The target is a winged helix-turn-helix domain-containing protein from Pseudonocardiaceae: MTHTVRVHDRPVPLTRKEFELLTLLACHPGDVVGRRQILRQVWDDDDLTRSRTIDTHVNSLRRKLGSSDWVVTVRGVGFRLAEI

The starting binder is an antibody Fv: VH: QVQLLESGGKLVKPGGSLRLSCAASGFTFSDYGMIWIRQAPGKGLEWISYISSDGSRTIYADSLMGRFTISRDNAKNSLYLQMNSLRTEDTAVYYCARDRRLLLRINDTEPYEDHWGQGTLVTVSS VL: DIVMTQSPLSLPVTPGEPASISCRSSQSVLFGDGYNLLEWYLQKPGQSPQLLIYLASNRASGVPDRFSGSGSGTDFTLKISRVEAEDAGVYYCMQLREIPYTFGGGTKVEIK

Here is the predicted structure of the unmutated complex.
Amino acid sequence: MTHTVRVHDRPVPLTRKEFELLTLLACHPGDVVGRRQILRQVWDDDDLTRSRTIDTHVNSLRRKLGSSDWVVTVRGVGFRLAEI
Amino acid sequence: QVQLLESGGKLVKPGGSLRLSCAASGFTFSDYGMIWIRQAPGKGLEWISYISSDGSRTIYADSLMGRFTISRDNAKNSLYLQMNSLRTEDTAVYYCARDRRLLLRINDTEPYEDHWGQGTLVTVSS
Amino acid sequence: DIVMTQSPLSLPVTPGEPASISCRSSQSVLFGDGYNLLEWYLQKPGQSPQLLIYLASNRASGVPDRFSGSGSGTDFTLKISRVEAEDAGVYYCMQLREIPYTFGGGTKVEIK
């Protein structure tokens, strides 16, 4: 089964974890998804000292989607997807 | 094929209330946010309200001054607009439309299309 | 709110001649590197609005190639290379960069 992401008509190949992270954020439009929830739902992990993996994937998502504006950091809380 | 059909528009007196409905078909209604747009006779278009796909987030134009409530029933594929304390300046054709995530698509292969209903006329007059 | 300003308000056109409609926004509608969140609609007499152009320059499905959109940031243009009788109606631009989505005041295209 192929999980697909496009920005306009441009295909955006994502890793499995990048796709899962994007999908989680997209299921909560306008809402901030906290780091603990992201770790639990994407990495099956609840250790916040290991949350740097989230930052790495967010940075990769921003690059692959073509703008840092796609994933908004809410400091001290988590991330949300732009409503575009 | 996507279809949206507004209903409930009629003549009401100032200060009255009216509920508009929008019946949706031809797409998975619960996947999309929805909007209401109105057009006063002979005038331009005005976005007035938004509701998210699960109904958890609503936004209203400031011009409504808290008098309208948007809602949806995903089990019935229906969108609603409750209009209270109606004024003559609320006289308009009211359209429902699918709010769409036009730029980012996840597992979505549908053509880029936008669909508006045909509109329902609300007349507020003494 | 982003204010959208259209000109001209009215545009009488002889069939077969070109037409050009301007839309300016009070703030940039650009998202990222090149996605102008600007749409053009046509409302024919007695009908609901129909999408013509999305992302400033892409024709919607079924829209004839005589329609073209251009511009970036705050200045946008819709051109009709050869106006036909069926093109009569009111043209609106709309920004989707931020809620509330806002429309231009409209440009009425009339066939002389």

The site combines a hydrophobic patch (Phe19, Leu22, Trp70, Leu81), accessible backbone from Thr4 to His8, and loops bearing Pro29 to Asp31, Glu83 and Ile84. Heavy-chain CDR-H3 covers the patch and hydrogen-bonds along that backbone. All structures and outcomes here are predictions, with no binding measurements behind them. Numbering is sequential within each chain, and residues without a chain label belong to the target.

The first candidate puts aspartate in place of light-chain Gly32, glutamine in place of light-chain Leu96 and tyrosine in place of light-chain Arg97, and ranks far lower. The original residues only graze Ser67, Asp69 or Ile84, and no reliable pose emerges to explain the drop.

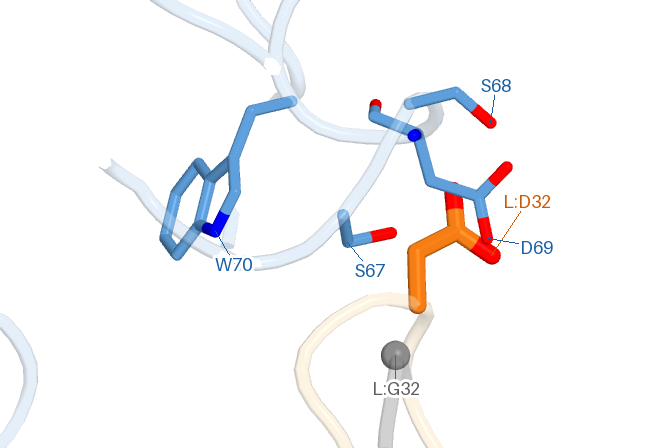
Aspartate (orange) in place of light-chain Gly32 (gray), overlaid on the earlier pose, with target Ser67 to Trp70 in blue. Here and below, any dashes link polar atoms that lie close in one sampled model; the text counts only contacts that most of the models share.

Glutamate in place of heavy-chain Leu103, serine in place of light-chain Tyr35 and tryptophan in place of light-chain Tyr54 are together predicted to be severely damaging. The leucine lies against Trp70 and Ile84, the tyrosines against Val7 and His8. A charge probably suits that hydrophobic surface poorly, but the candidate cannot be placed confidently and no substitution is isolated.

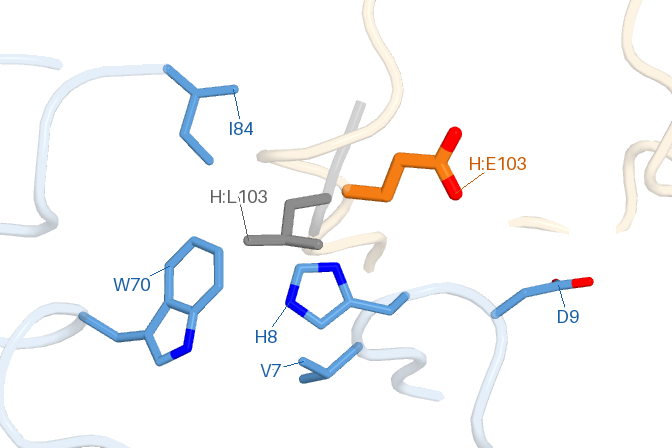
Glutamate in place of heavy-chain Leu103, with His8, Trp70 and Ile84.

Serine in place of light-chain Gly32, alone, ranks far lower. The pose becomes uncertain, which glycine's faint contacts do not explain; the loop may need its backbone freedom.

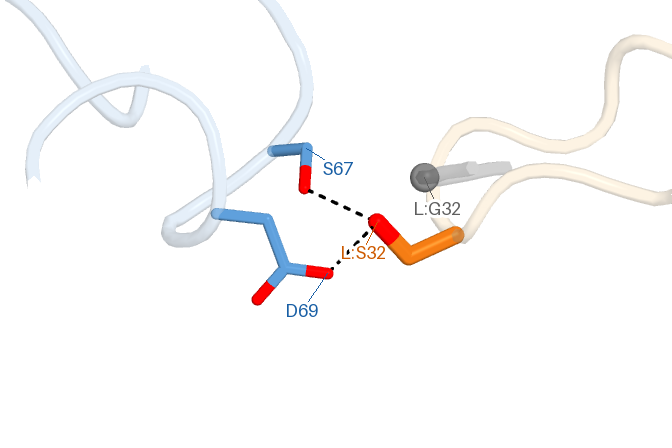
Serine in place of light-chain Gly32, with Ser67 and Asp69.

With tryptophan in place of heavy-chain Arg101 and phenylalanine in place of light-chain Tyr35, the design ranks far lower. The arginine brushes Ile84 and the tyrosine rests on Val7. Without a dependable new pose, added bulk, lost charge and the missing hydroxyl all remain possible causes.

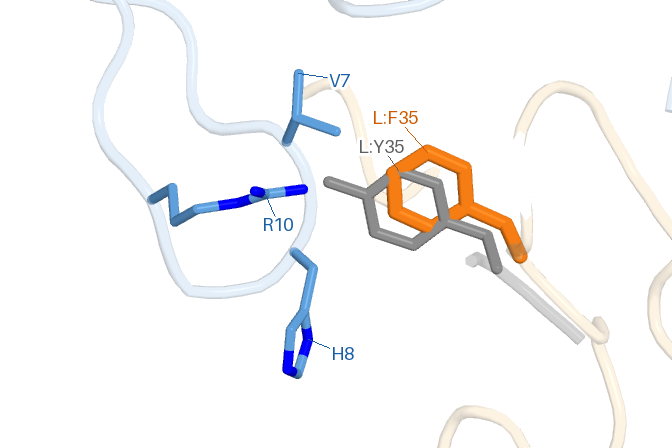
Phenylalanine in place of light-chain Tyr35, with Val7, His8 and Arg10.

Asparagine in place of heavy-chain Arg57, paired with methionine in place of light-chain Arg97, is predicted to be very damaging. The former arginine forms a salt bridge with Glu83, while the latter hardly reaches Ile84. Losing the bridge may matter, though the new pose is unresolved.

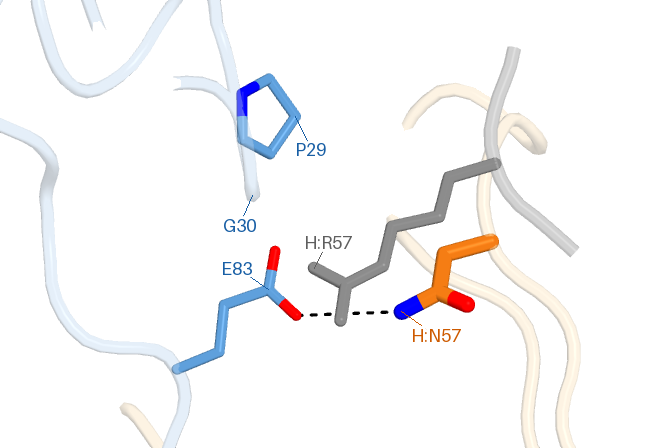
Asparagine in place of heavy-chain Arg57, with Pro29, Gly30 and Glu83.

Tyrosine in place of heavy-chain Asp108 ranks far lower. The aspartate's backbone hydrogen-bonds to Arg6, whereas the candidate has no trustworthy pose, perhaps because the ring disturbs the loop.

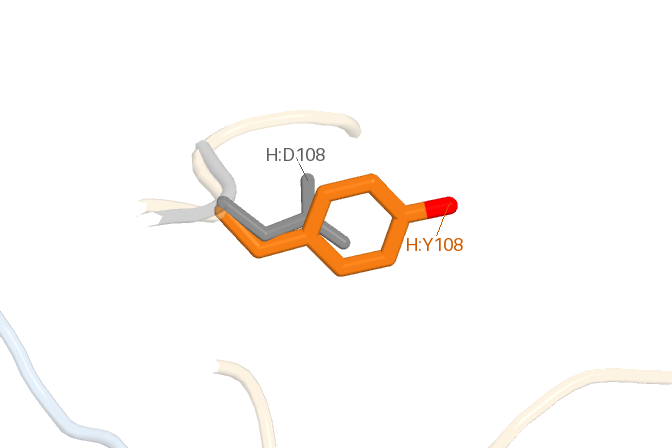
Tyrosine in place of heavy-chain Asp108, with no target residue close enough to draw.

Glycine in place of both heavy-chain Asp54 and heavy-chain Asp108, with tyrosine in place of light-chain Asn58, ranks higher and replaces the starting design as the incumbent. Heavy-chain Gly54 gains a backbone hydrogen bond to Asp31, plausibly because removing a negative charge lets CDR-H2 approach. Heavy-chain Gly108 gives up the Arg6 bond and only skims Thr4. Light-chain Tyr58 turns a marginal His8 contact into packing and a hydrogen bond, and heavy-chain Tyr50 now engages Glu83. The credit belongs to the combination.

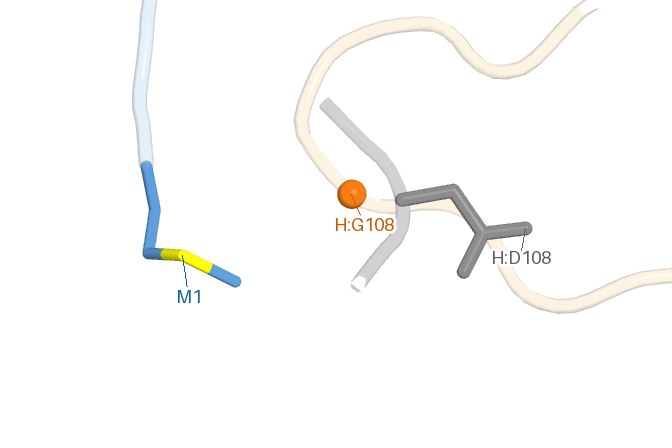
Glycine in place of heavy-chain Asp108, with Met1.

Phenylalanine in place of heavy-chain Leu104 is predicted to be strongly damaging. The ring keeps leucine's contacts with Leu22, Trp70 and Leu81 and adds Val7 and Ala26, but hydrogen bonds from heavy-chain Asn107 to Thr4 and heavy-chain Tyr50 to Glu83 disappear. The extra bulk seems to shift the surrounding interface.

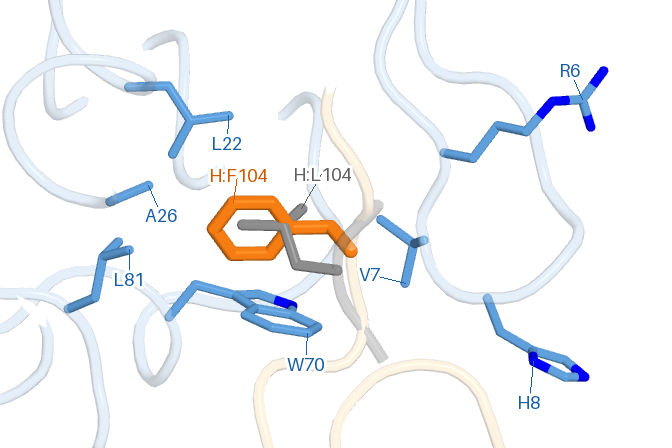
Phenylalanine in place of heavy-chain Leu104, with Val7, Leu22, Ala26, Trp70 and Leu81.

Tyrosine in place of heavy-chain Ser56 and arginine in place of heavy-chain Asp99 are jointly predicted to be advantageous, and both are kept. The tyrosine retains the backbone bond to Asp31 and trades serine's side-chain bond for packing. The arginine packs against Glu83 and bonds to its backbone, likely also relieving repulsion between two acids. Light-chain Tyr58 loses its His8 hydrogen bond.

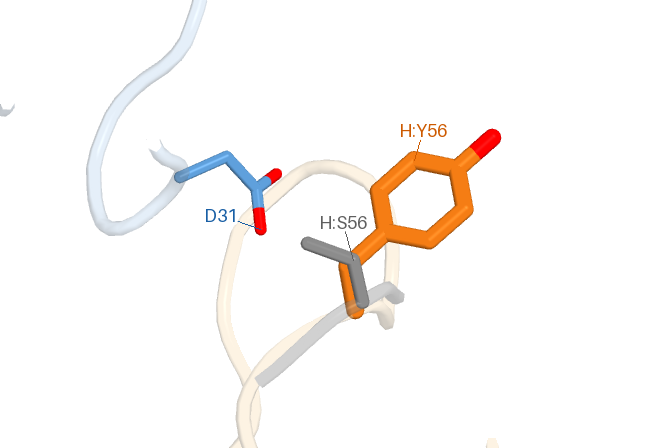
Tyrosine in place of heavy-chain Ser56, with Asp31.

A candidate with glutamate in place of heavy-chain Ser53, asparagine in place of heavy-chain Tyr112 and valine in place of light-chain Tyr35 ranks far lower. Glutamate still touches Pro29 but loses serine's hydrogen bonds to its backbone. Valine gives up the packing against Val7 and His8, and asparagine a faint His8 contact. Any of these could contribute.

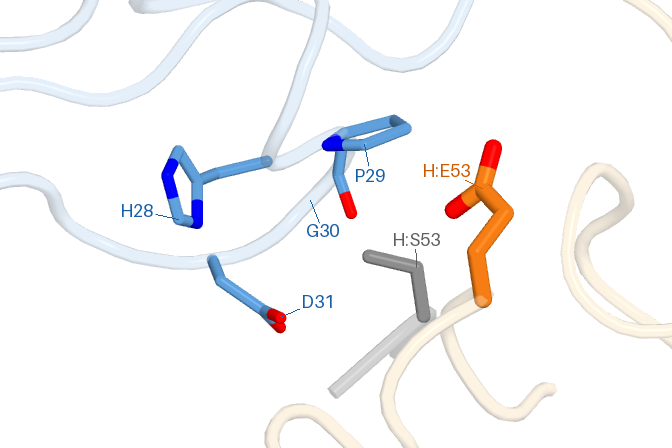
Glutamate in place of heavy-chain Ser53, with His28 to Asp31.

Threonine in place of heavy-chain Gly33 ranks higher and joins the incumbent. Where glycine scarcely meets Glu83, threonine sits against Pro29, probably filling a small gap. Heavy-chain Arg57 recovers its salt bridge to Glu83, while heavy-chain Arg99 loses its bond to that residue's backbone.

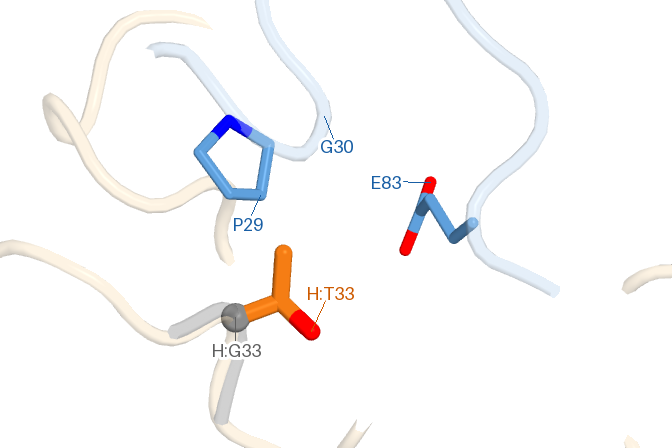
Threonine in place of heavy-chain Gly33, with Pro29, Gly30 and Glu83.

Phenylalanine in place of heavy-chain Tyr50 with lysine in place of heavy-chain Arg101 is predicted to be tolerated, ranking about level, so the incumbent stays. Packing against Glu83 and Ile84 survives, but the hydrogen bond to Glu83 and the Ala26 contacts go. New CDR-H2 contacts with Asp31 may compensate.

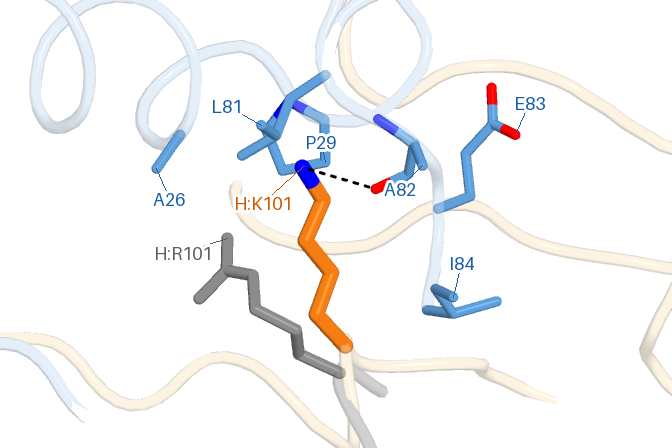
Lysine in place of heavy-chain Arg101, with Ala26, Glu83 and Ile84.

Putting tyrosine in place of light-chain Leu37 ranks the design far lower. Both side chains meet Ile84, but the larger one appears to displace its neighbours: despite gains elsewhere, Ile84 loses packing from heavy-chain Arg101 and its backbone bond with heavy-chain Leu103. Heavy-chain Tyr50 also loses its Glu83 bond.

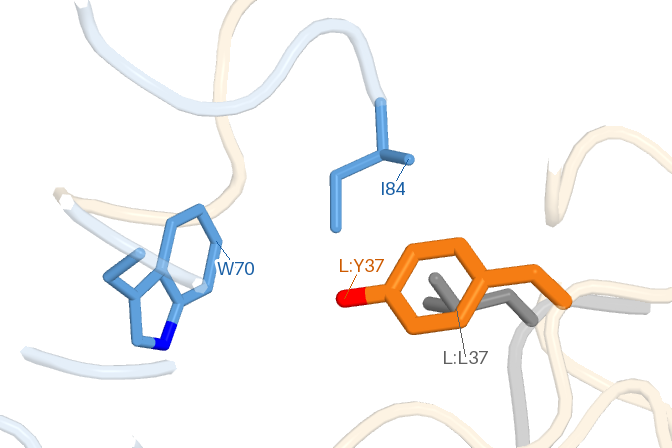
Tyrosine in place of light-chain Leu37, with Trp70 and Ile84.

Phenylalanine in place of heavy-chain Leu104, now on the current incumbent, ranks lower. It retains Leu22 and Leu81 but loses Trp70 and the backbone bond to Ile84. Heavy-chain Leu103 comes unpaired from His8, although heavy-chain Arg105 gains a salt bridge to Asp9. In both settings the ring costs backbone hydrogen bonds, suggesting that leucine fits better.

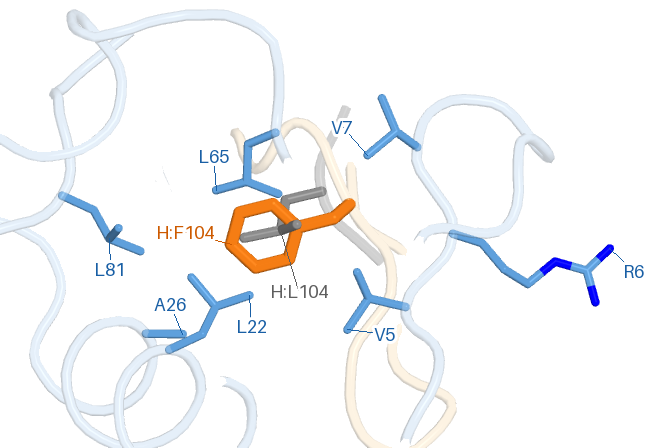
Phenylalanine in place of heavy-chain Leu104, with Val7, Leu22, Leu65 and Leu81.

Valine in place of heavy-chain Thr33, leucine in place of heavy-chain Thr109 and aspartate in place of light-chain Gly32 are predicted to be highly damaging together. Valine preserves the Pro29 packing, and the other two positions remain peripheral, yet contacts with Arg80, Leu81 and Ile84 are lost elsewhere. Earlier results cast suspicion on replacing the glycine, without proving it responsible here.

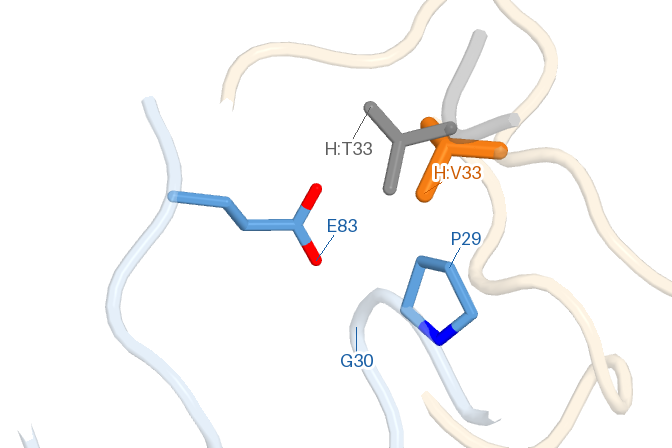
Valine in place of heavy-chain Thr33, with Pro29, Gly30 and Glu83.

Asparagine in place of light-chain Tyr101 ranks about the same and is not kept. Only a glancing contact with Glu83 is lost, consistent with a minor role.

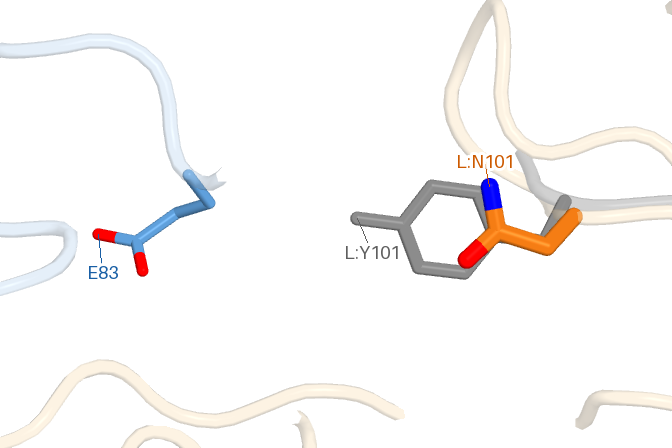
Asparagine in place of light-chain Tyr101, with Glu83.

The best design carries heavy-chain Thr33, Gly54, Tyr56, Arg99 and Gly108 with light-chain Tyr58, has a confidently modelled interface, and ranks far higher than the start: VH: QVQLLESGGKLVKPGGSLRLSCAASGFTFSDYTMIWIRQAPGKGLEWISYISSGGYRTIYADSLMGRFTISRDNAKNSLYLQMNSLRTEDTAVYYCARRRRLLLRINGTEPYEDHWGQGTLVTVSS VL: DIVMTQSPLSLPVTPGEPASISCRSSQSVLFGDGYNLLEWYLQKPGQSPQLLIYLASYRASGVPDRFSGSGSGTDFTLKISRVEAEDAGVYYCMQLREIPYTFGGGTKVEIK

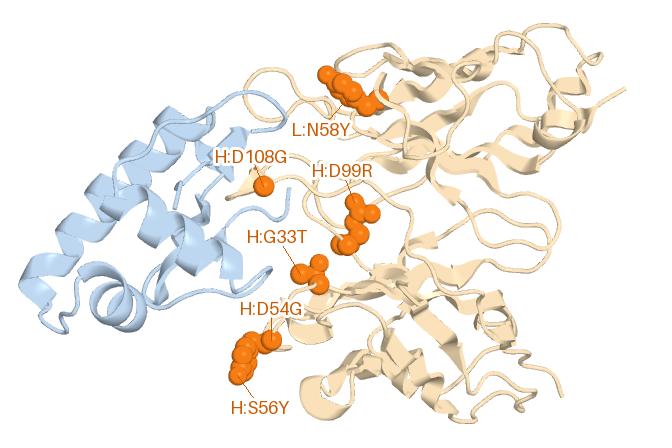
The final complex, with the target pale blue, the binder pale orange and side chains that differ from the start as orange spheres.

The predictions favor an aliphatic core, with heavy-chain Leu103, Leu104 and Ile106 covering the hydrophobic patch while the CDR-H3 backbone pairs with Thr4, Arg6, His8 and Ile84. Against Pro29 to Asp31 they favor small, uncharged residues: heavy-chain Thr33, the only gain isolated to one substitution, alongside heavy-chain Ser53 and Gly54. Near Glu83 they favor positive charge, as in heavy-chain Arg57 and Arg99. Around His8, the rings of light-chain Tyr35 and Tyr58 supply packing, though their support comes from combined substitutions.

The predictions disfavor aromatic bulk at heavy-chain Leu104 and light-chain Leu37, tyrosine at heavy-chain position 108, replacement of light-chain Gly32 and, less certainly, acids facing Asp31 or Glu83. Added packing appears most useful at the rim, where it can leave the CDR-H3 backbone pairing intact.